Mutations in a minibinder against Prochlorococcus penicillin amidase

Target, penicillin amidase from Prochlorococcus (possibly a single domain): MIRSLLLLQLILTSLPVDARPELGVEENKENSTEITRDTEMINLGRDIGWIDATCSWFGWGHLSLENTKTSISVITEEIEKEHGADMYAWVIERTAKRYPSCKLGLPSL

Starting binder, 75 residues: MYNFEKFEEITDFVSKILNQFGEELSGGSSFTKESFKKIKKLIKKQIKKEDDKAIVAFLVSSLDAIKYLRKLSKN

Predicted starting complex, target first:
Amino acid sequence: MIRSLLLLQLILTSLPVDARPELGVEENKENSTEITRDTEMINLGRDIGWIDATCSWFGWGHLSLENTKTSISVITEEIEKEHGADMYAWVIERTAKRYPSCKLGLPSL
Amino acid sequence: MYNFEKFEEITDFVSKILNQFGEELSGGSSFTKESFKKIKKLIKKQIKKEDDKAIVAFLVSSLDAIKYLRKLSKN
């Protein structure tokens, strides 16, 4: 299943936080509130990067609509869980604006 | 607190890089090894300029996604 491959790749790379939280771990664990906020923003940046790349590949005809929908659905579900409904809506709306063809692959609001 | 305008600027930067190689992609082939090295170099150079952790994470994940999607396109 292509969905499983994309999930596996996201899992394998979803913790580049390990490469970046080295800053949090090395800098000091005493500032846990700031570390948590930094981690949330790092995760958002990562997720938007994957969404934009996915929509680019779809727009160029290198990714099927089905695979595009599956990948984006997984990522946007994580965004909603971590950042809430307003961020979920913002991500979907900005993605539709930047990648008009990708609208077919976006969740309904 | 977060500056989403900066995200839009950086996504434009990545889009412009990818569009420079769009003829290869539009022709139904994946990036050549040489083209991917150029894309990687440009994105890594931008990462060095950025102090914002979310922007760095975006650029890193964009590079990882491009690498992964390039491998899928070969198959």
């Amino acid at each position: 299943m292509i969905r499983s491959l994309l999930l596996l790749q996201l899992i394998l790379t979803s913790l580049p936080v390990d490469a970046r939280p080295e800053l949090g771990v090395e800098e000091n664990k005493e500032n846990s509130t700031e570390i948590t906020r930094d981690t949330e923003m790092i995760n958002l940046g990562r997720d938007i990067g994957w969404i934009d790349a996915t929509c680019s590949w779809f727009g160029w005809g290198h990714l099927s609509l089905e695979n595009t929908k599956t990948s984006i659905s997984v990522i946007t579900e994580e965004i909603e869980k971590e950042h809430g409904a307003d961020m979920y809506a913002w991500v979907i709306e900005r993605t539709a604006k930047r990648y008009p063809s990708c609208k077919l692959g976006l969740p309904s609001l | 607190m977060y500056n989403f305008e900066k995200f839009e600027e950086i996504t434009d930067f990545v889009s412009k890089i990818l569009n420079q190689f769009g003829e290869e992609l539009s022709g139904g082939s994946s990036f050549t090894k040489e083209s991917f090295k150029k894309i990687k170099k440009l994105i890594k150079k931008q990462i060095k300029k950025e102090d914002d952790k979310a922007i760095v994470a975006f650029l890193v994940s964009s590079l990882d996604a491009i690498k992964y999607l390039r491998k899928l396109s070969k198959n």

The site is mostly helical. It offers nonpolar side chains around Met41 and Trp90, a small-residue stretch at Gly45 and Gly49, the positively charged Arg94 and Arg98, and an aromatic patch of Trp50, Trp57, Trp60 and His62. The binder meets it mainly with helices 1 and 3. All structures and binding changes here come from computation, and none has been observed experimentally.

Each step mutates the reference, meaning the best design so far. Mutated positions belong to the binder, and the partners they contact belong to the target.

Step 1. The Arg70Tyr variant is predicted to bind less strongly than the reference. Arg70, in helix 3, only grazes the target's Trp57, and the variant cannot be placed reliably. So marginal a contact does not explain the loss, and Arg70 stays.

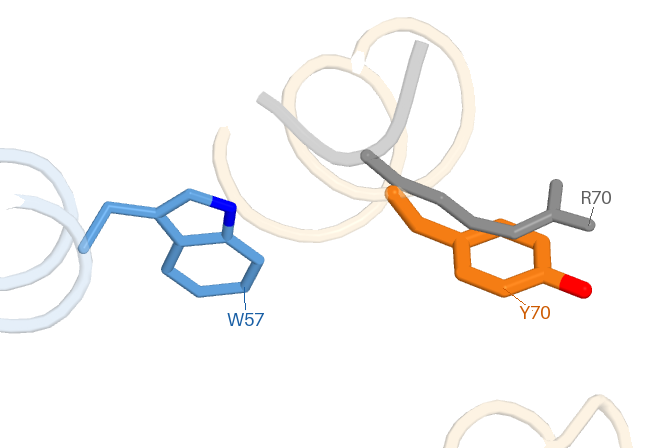
Arg70Tyr beside target Trp57, with the old side chain gray, the new one orange and target residues blue. Here and below, any dashes link polar atoms that lie close in one sampled model; the text follows the consensus of the predictions, so the two can differ.

Step 2. Tyr2Asn with Leu25His is expected to lower affinity. In the reference, Tyr2 in the N-terminal loop rests on Met41, while Leu25 in helix 1 lies against Trp60 and His62 and hydrogen-bonds to His62 through the backbone. The variant has no dependable pose. Either mutation could cost nonpolar contact, and neither is kept.

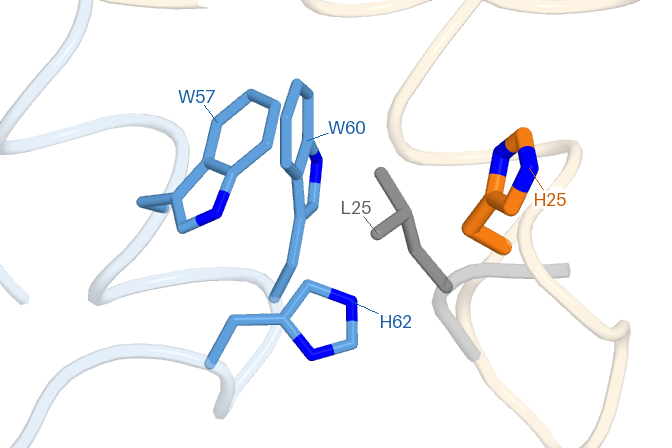
Leu25His with target Trp57, Trp60 and His62.

Step 3. For the Glu8Gln and Leu18Ala variant, predicted affinity falls sharply. Both positions are in helix 1, where Glu8 forms salt bridges with Arg94 and Arg98 and Leu18 covers Trp60. Glutamine removes the charge and alanine most of the nonpolar side chain. With no reliable structure, their shares of the loss are unclear, and both are discarded.

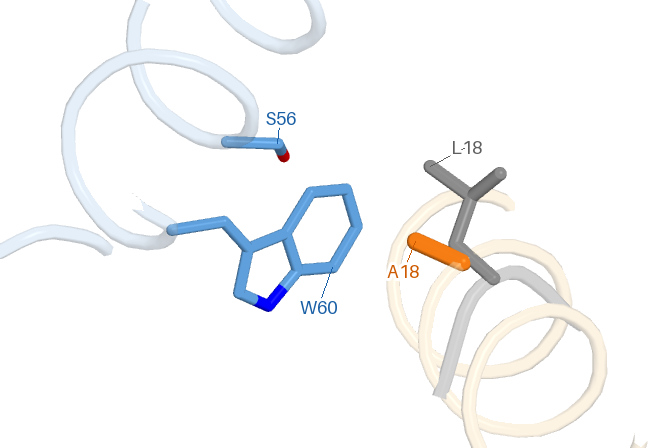
Leu18Ala near target Ser56 and Trp60, with the variant laid onto the earlier design's pose.

Step 4. The variant carrying Leu25Arg and Phe31Pro is the weaker predicted binder, and it is dropped. Arginine puts a long, charged chain where leucine meets Trp60 and His62. Phe31 has no stable target contact, but proline could distort its loop. Both explanations are tentative, since the variant's placement is uncertain.

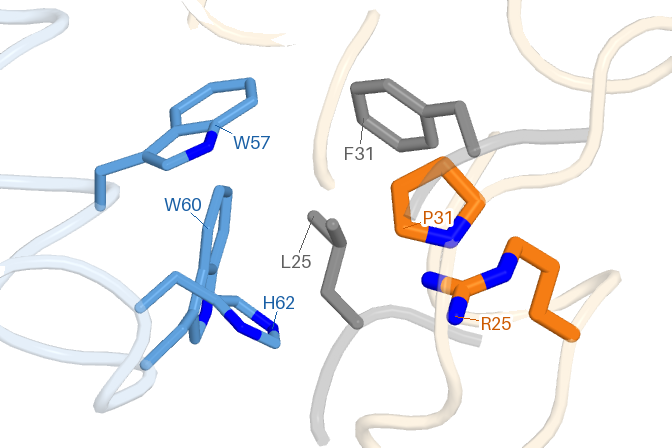
Leu25Arg and Phe31Pro near target Trp57, Trp60 and His62, with the variant laid onto the earlier design's pose.

Step 5. Calculations indicate that Phe58Tyr with Ser73Glu favors complex formation. In helix 3, Tyr58 keeps the ring's contacts with Gly45, Ile48 and Gly49, where the glycines leave room for a flat side chain, and adds a hydrogen bond to Asp52. Ser73 bonds only to Trp57, whereas the longer Glu73 hydrogen-bonds to and lies against both Trp57 and His62. The binder's Phe31 also gains contact with Trp60. Either mutation may be responsible, and both enter the reference.

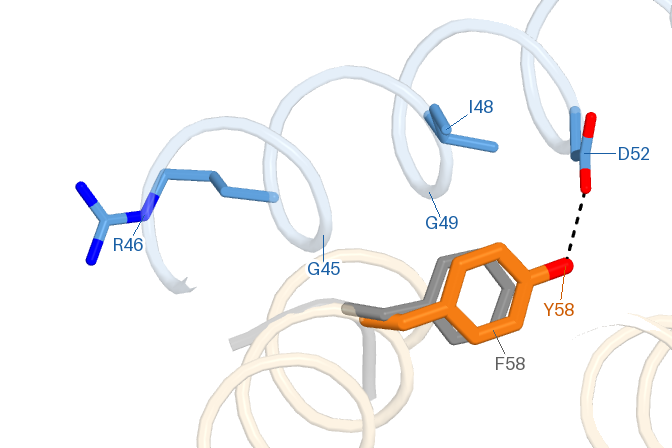
Phe58Tyr with target Gly45, Arg46, Ile48, Gly49 and Asp52.

Step 6. The Asp64Leu variant is predicted to bind less strongly and is set aside. This helix 3 position only brushes Trp50 with either side chain, so the added nonpolar surface finds little to cover. A distant backbone hydrogen bond from the binder's Thr11 to Arg98 disappears, but the local contacts do not account for the result.

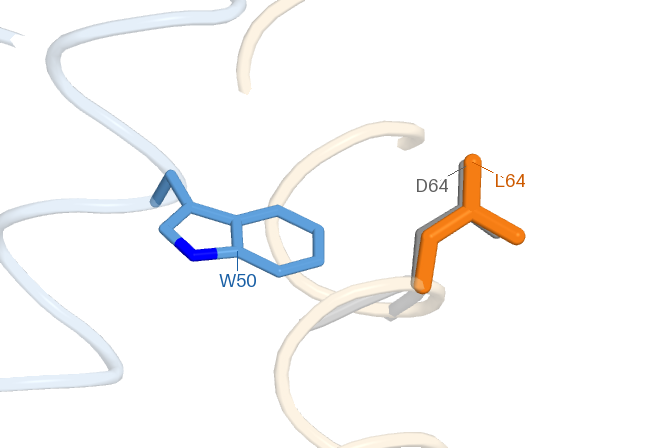
Asp64Leu beside target Trp50.

Step 7. Phe7Tyr with Tyr58Glu is expected to lower affinity greatly, and no trustworthy pose emerges. In the reference, Phe7 of helix 1 and Tyr58 both lie over Gly45 and Ile48. Glutamate removes one ring and would bring a negative charge near Asp52, a plausible cause, although the new hydroxyl at position 7 may also fit poorly. Neither is retained.

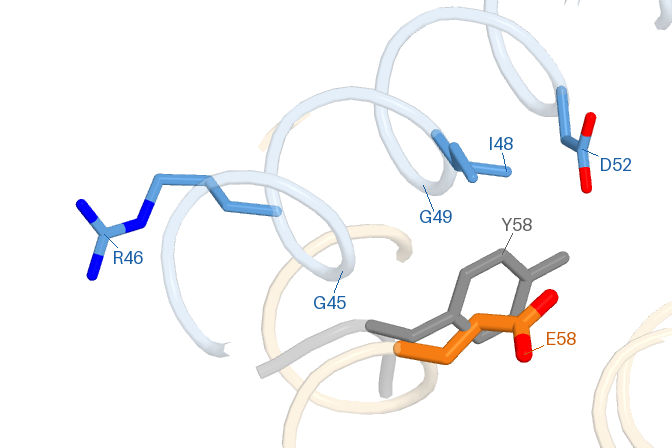
Tyr58Glu near target Gly45, Ile48, Gly49 and Asp52, with the variant laid onto the earlier design's pose.

Step 8. For Leu25Thr, computed affinity rises, and the variant becomes the reference. Leu25 by now has only its backbone hydrogen bond to His62. Threonine keeps it, adds a second hydrogen bond and sits against that residue. A short hydroxyl-bearing side chain may suit this spot better than the larger histidine and arginine, though those were tested only with other mutations. Elsewhere, the binder's Phe4 gains Leu44 and Glu8 gains Trp90, while Ser15 loses a hydrogen bond to Tyr99.

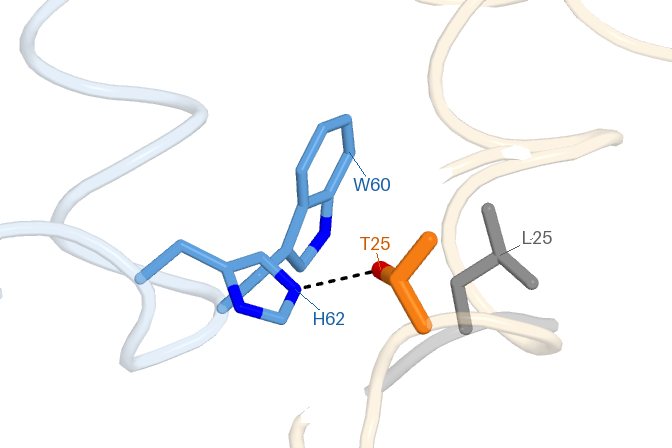
Leu25Thr with target Trp60 and His62.

Step 9. The variant with Ala65Arg and Leu72Val, both in helix 3, is modelled as the weaker binder and is not kept. Arg65 preserves alanine's contact with Trp50, reaches Ala53, and hydrogen-bonds to the target's Thr54 and Ser71. Val72 loses leucine's faint touch on Leu63. Farther off, the binder's Glu8 stops resting on Trp90 and Arg94, and Lys53 on Asp38, so the local gains may come at the expense of the wider fit.

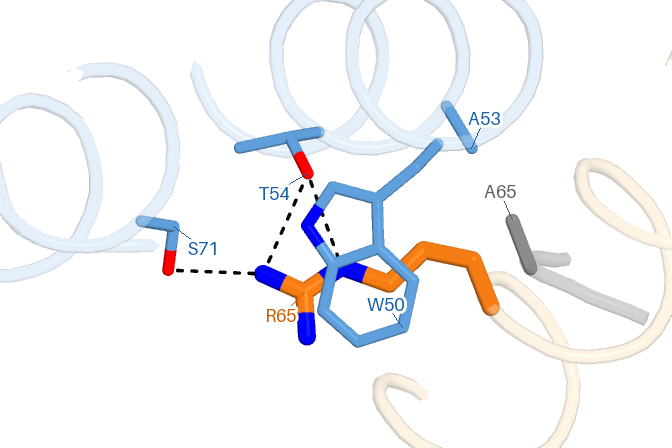
Ala65Arg with target Trp50, Ala53, Thr54 and Ser71.

Step 10. Calculations indicate that Glu8Gln with Glu73Ser is roughly neutral, so the reference stands. Gln8 gives up the Arg94 salt bridge and the Trp90 contact, merely grazing Arg98. Ser73 retains only the hydrogen bond to Trp57, and the binder's Phe4 and Phe7 also lose contacts. This tolerance hints that Leu18Ala matters more in step 3 and Phe58Tyr more in step 5, although the backgrounds differ and neither is tested alone.

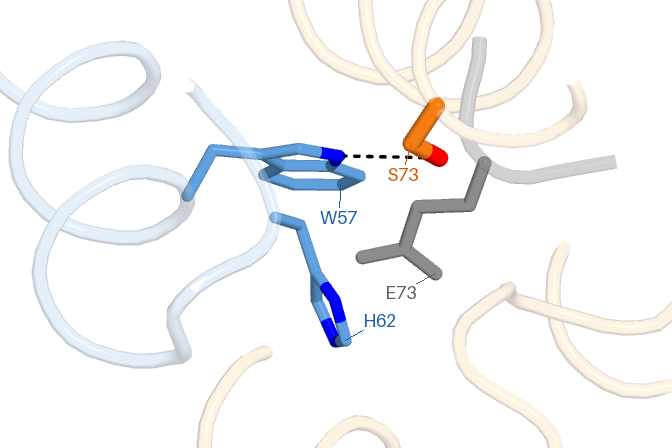
Glu73Ser with target Trp57 and His62.

Step 11. The Gly28Leu and Leu69Ala variant is predicted to bind about as strongly as the reference, and it is not adopted. Loop position 28 loses its slight contact with His62. In helix 3, Ala69 keeps Leu63 but gives up Ala53 and Trp57. The binder shifts, its Ser61 and Asp64 gaining contacts with Trp50 and its Ile66 with Ala53, while Leu18 leaves Trp60. These exchanges may offset one another.

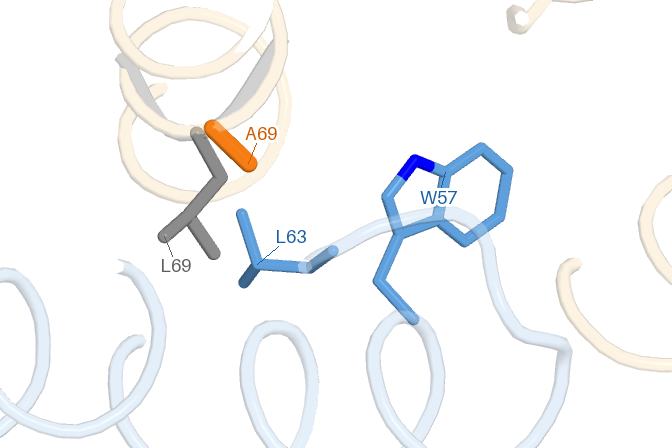
Leu69Ala near target Trp57 and Leu63, with the old binder laid onto the new pose.

Step 12. Ser15Trp with Phe31Leu is expected to lower affinity, and both are dropped. In helix 1, Trp15 settles against Arg98 and Tyr99, which serine hardly reaches. Leu31 touches only Trp57, whereas phenylalanine spans Trp57 and Trp60. The binder also loses the Thr11 backbone bond to Arg98 and the packing of Glu8 on Arg94. Crowding near the arginines or reduced cover of the tryptophans could be responsible.

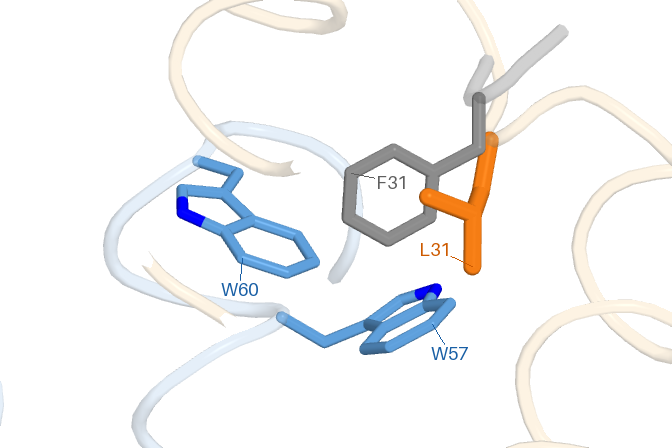
Phe31Leu with target Trp57 and Trp60.

Step 13. For Leu18Met, predicted affinity stays about level. Methionine lies on Trp60 as leucine does, suggesting that either nonpolar side chain of this size serves. Leu18 remains in the reference.

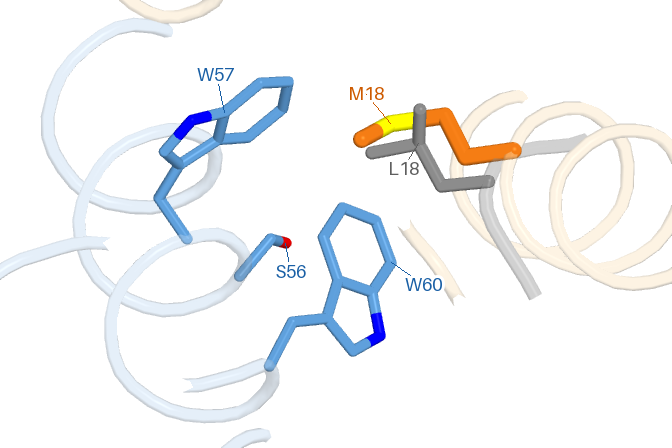
Leu18Met with target Ser56, Trp57 and Trp60.

Step 14. The variant with Tyr2Phe and Thr11Ala is the stronger predicted binder and becomes the reference. Tyr2 touches only Met41, but Phe2 nestles among Met41, Leu44, Met87 and Trp90. Removing the hydroxyl plausibly lets the ring enter this nonpolar pocket. In helix 1, Ala11 keeps the backbone bond to Arg98 but loses threonine's additional hydrogen bond, while the binder's Ser15 gains one to that arginine. The salt bridge from the binder's Lys53 to Asp38 is lost. The two mutations' contributions are not separated.

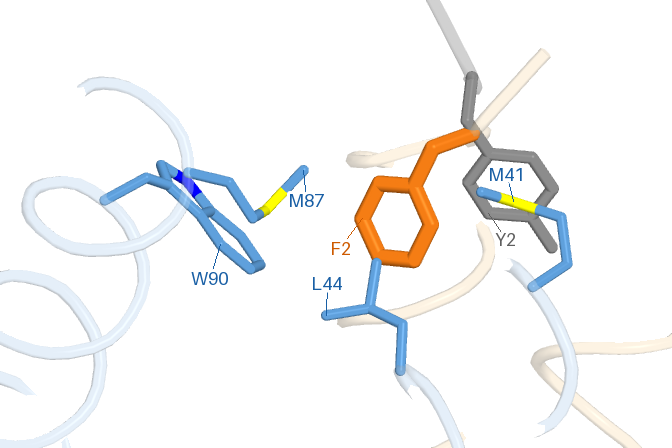
Tyr2Phe with target Met41, Leu44, Met87 and Trp90.

Step 15. Calculations indicate that Phe2Tyr with Ile66Val strongly disfavors complex formation, and neither is kept. Tyr2 again touches only Met41, while Val66 in helix 3 still meets Trp57 as isoleucine does. This points to the withdrawal of the ring from the pocket, though the smaller valine may contribute.

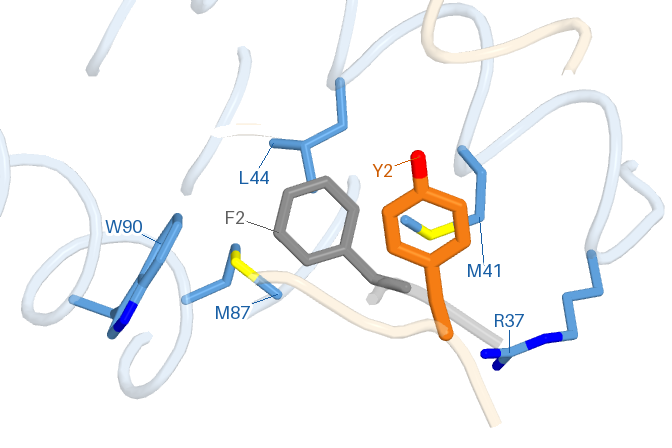
Phe2Tyr with target Arg37, Met41, Leu44, Met87 and Trp90.

Step 16. The Ala54Leu and Lys74Glu variant is predicted to bind less strongly and is discarded. In helix 3, Leu54 extends alanine's Met41 contact to Leu44 and Gly45, but the binder's Phe2 loses Met41 and Leu44, and Phe4 loses Met87. Leucine appears to compete with Phe2 for space. Position 74 makes no lasting target contact with either residue, although an effect of its charge reversal cannot be excluded.

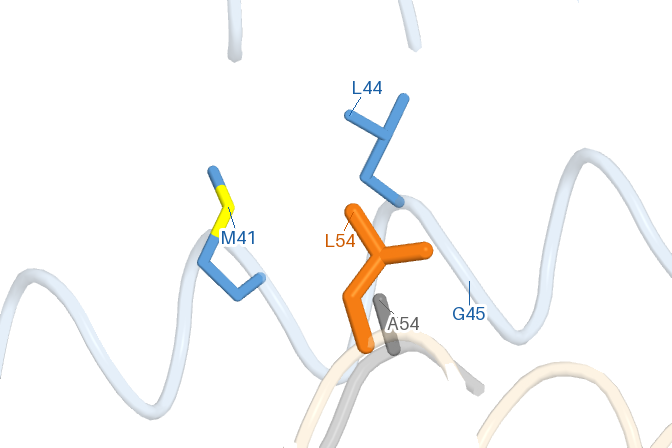
Ala54Leu with target Met41, Leu44 and Gly45.

The best design comes from step 14 and carries Tyr2Phe, Thr11Ala, Leu25Thr, Phe58Tyr and Ser73Glu. It is predicted to bind far better than the starting design, with a confidently modelled interface.

Final binder: MFNFEKFEEIADFVSKILNQFGEETSGGSSFTKESFKKIKKLIKKQIKKEDDKAIVAYLVSSLDAIKYLRKLEKN

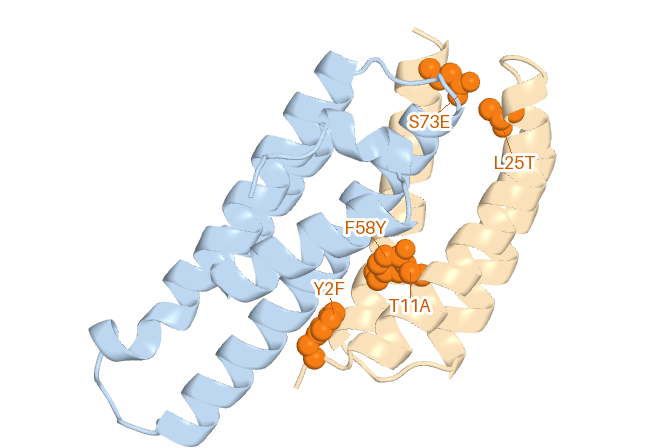
The final complex, with the target pale blue, the binder pale orange and side chains that differ from the start as orange spheres.

The predictions favor a binder that anchors aromatic rings in the target's nonpolar patches. Phenylalanine at binder position 2 fills the pocket of Met41, Leu44, Met87 and Trp90, supported by Phe4. Binder Phe7 and Tyr58 cover Gly45 and Ile48, with the tyrosine also bonding to Asp52. Position 18 suits leucine or methionine against Trp60, and binder Phe31, Ile66 and Leu69 cover Trp57, though the variant with Ala69 is tolerated.

Among polar residues, threonine is favored at position 25 on the strength of a single mutation, although its His62 contacts do not persist in the final model. Binder Glu8 and Asp12 complement the target's Arg94 and Arg98, and Glu73 bonds to Trp57 and His62, but the two glutamates can be replaced together with little predicted change.

The predictions argue against leucine at 64 and tyrosine at 70. On the less certain evidence of paired mutations, they also disfavor a polar group at 2, alanine at 18, histidine or arginine at 25, a negative charge at 58, and bulky side chains at 15, 54 and 65, where new local contacts coincide with losses elsewhere.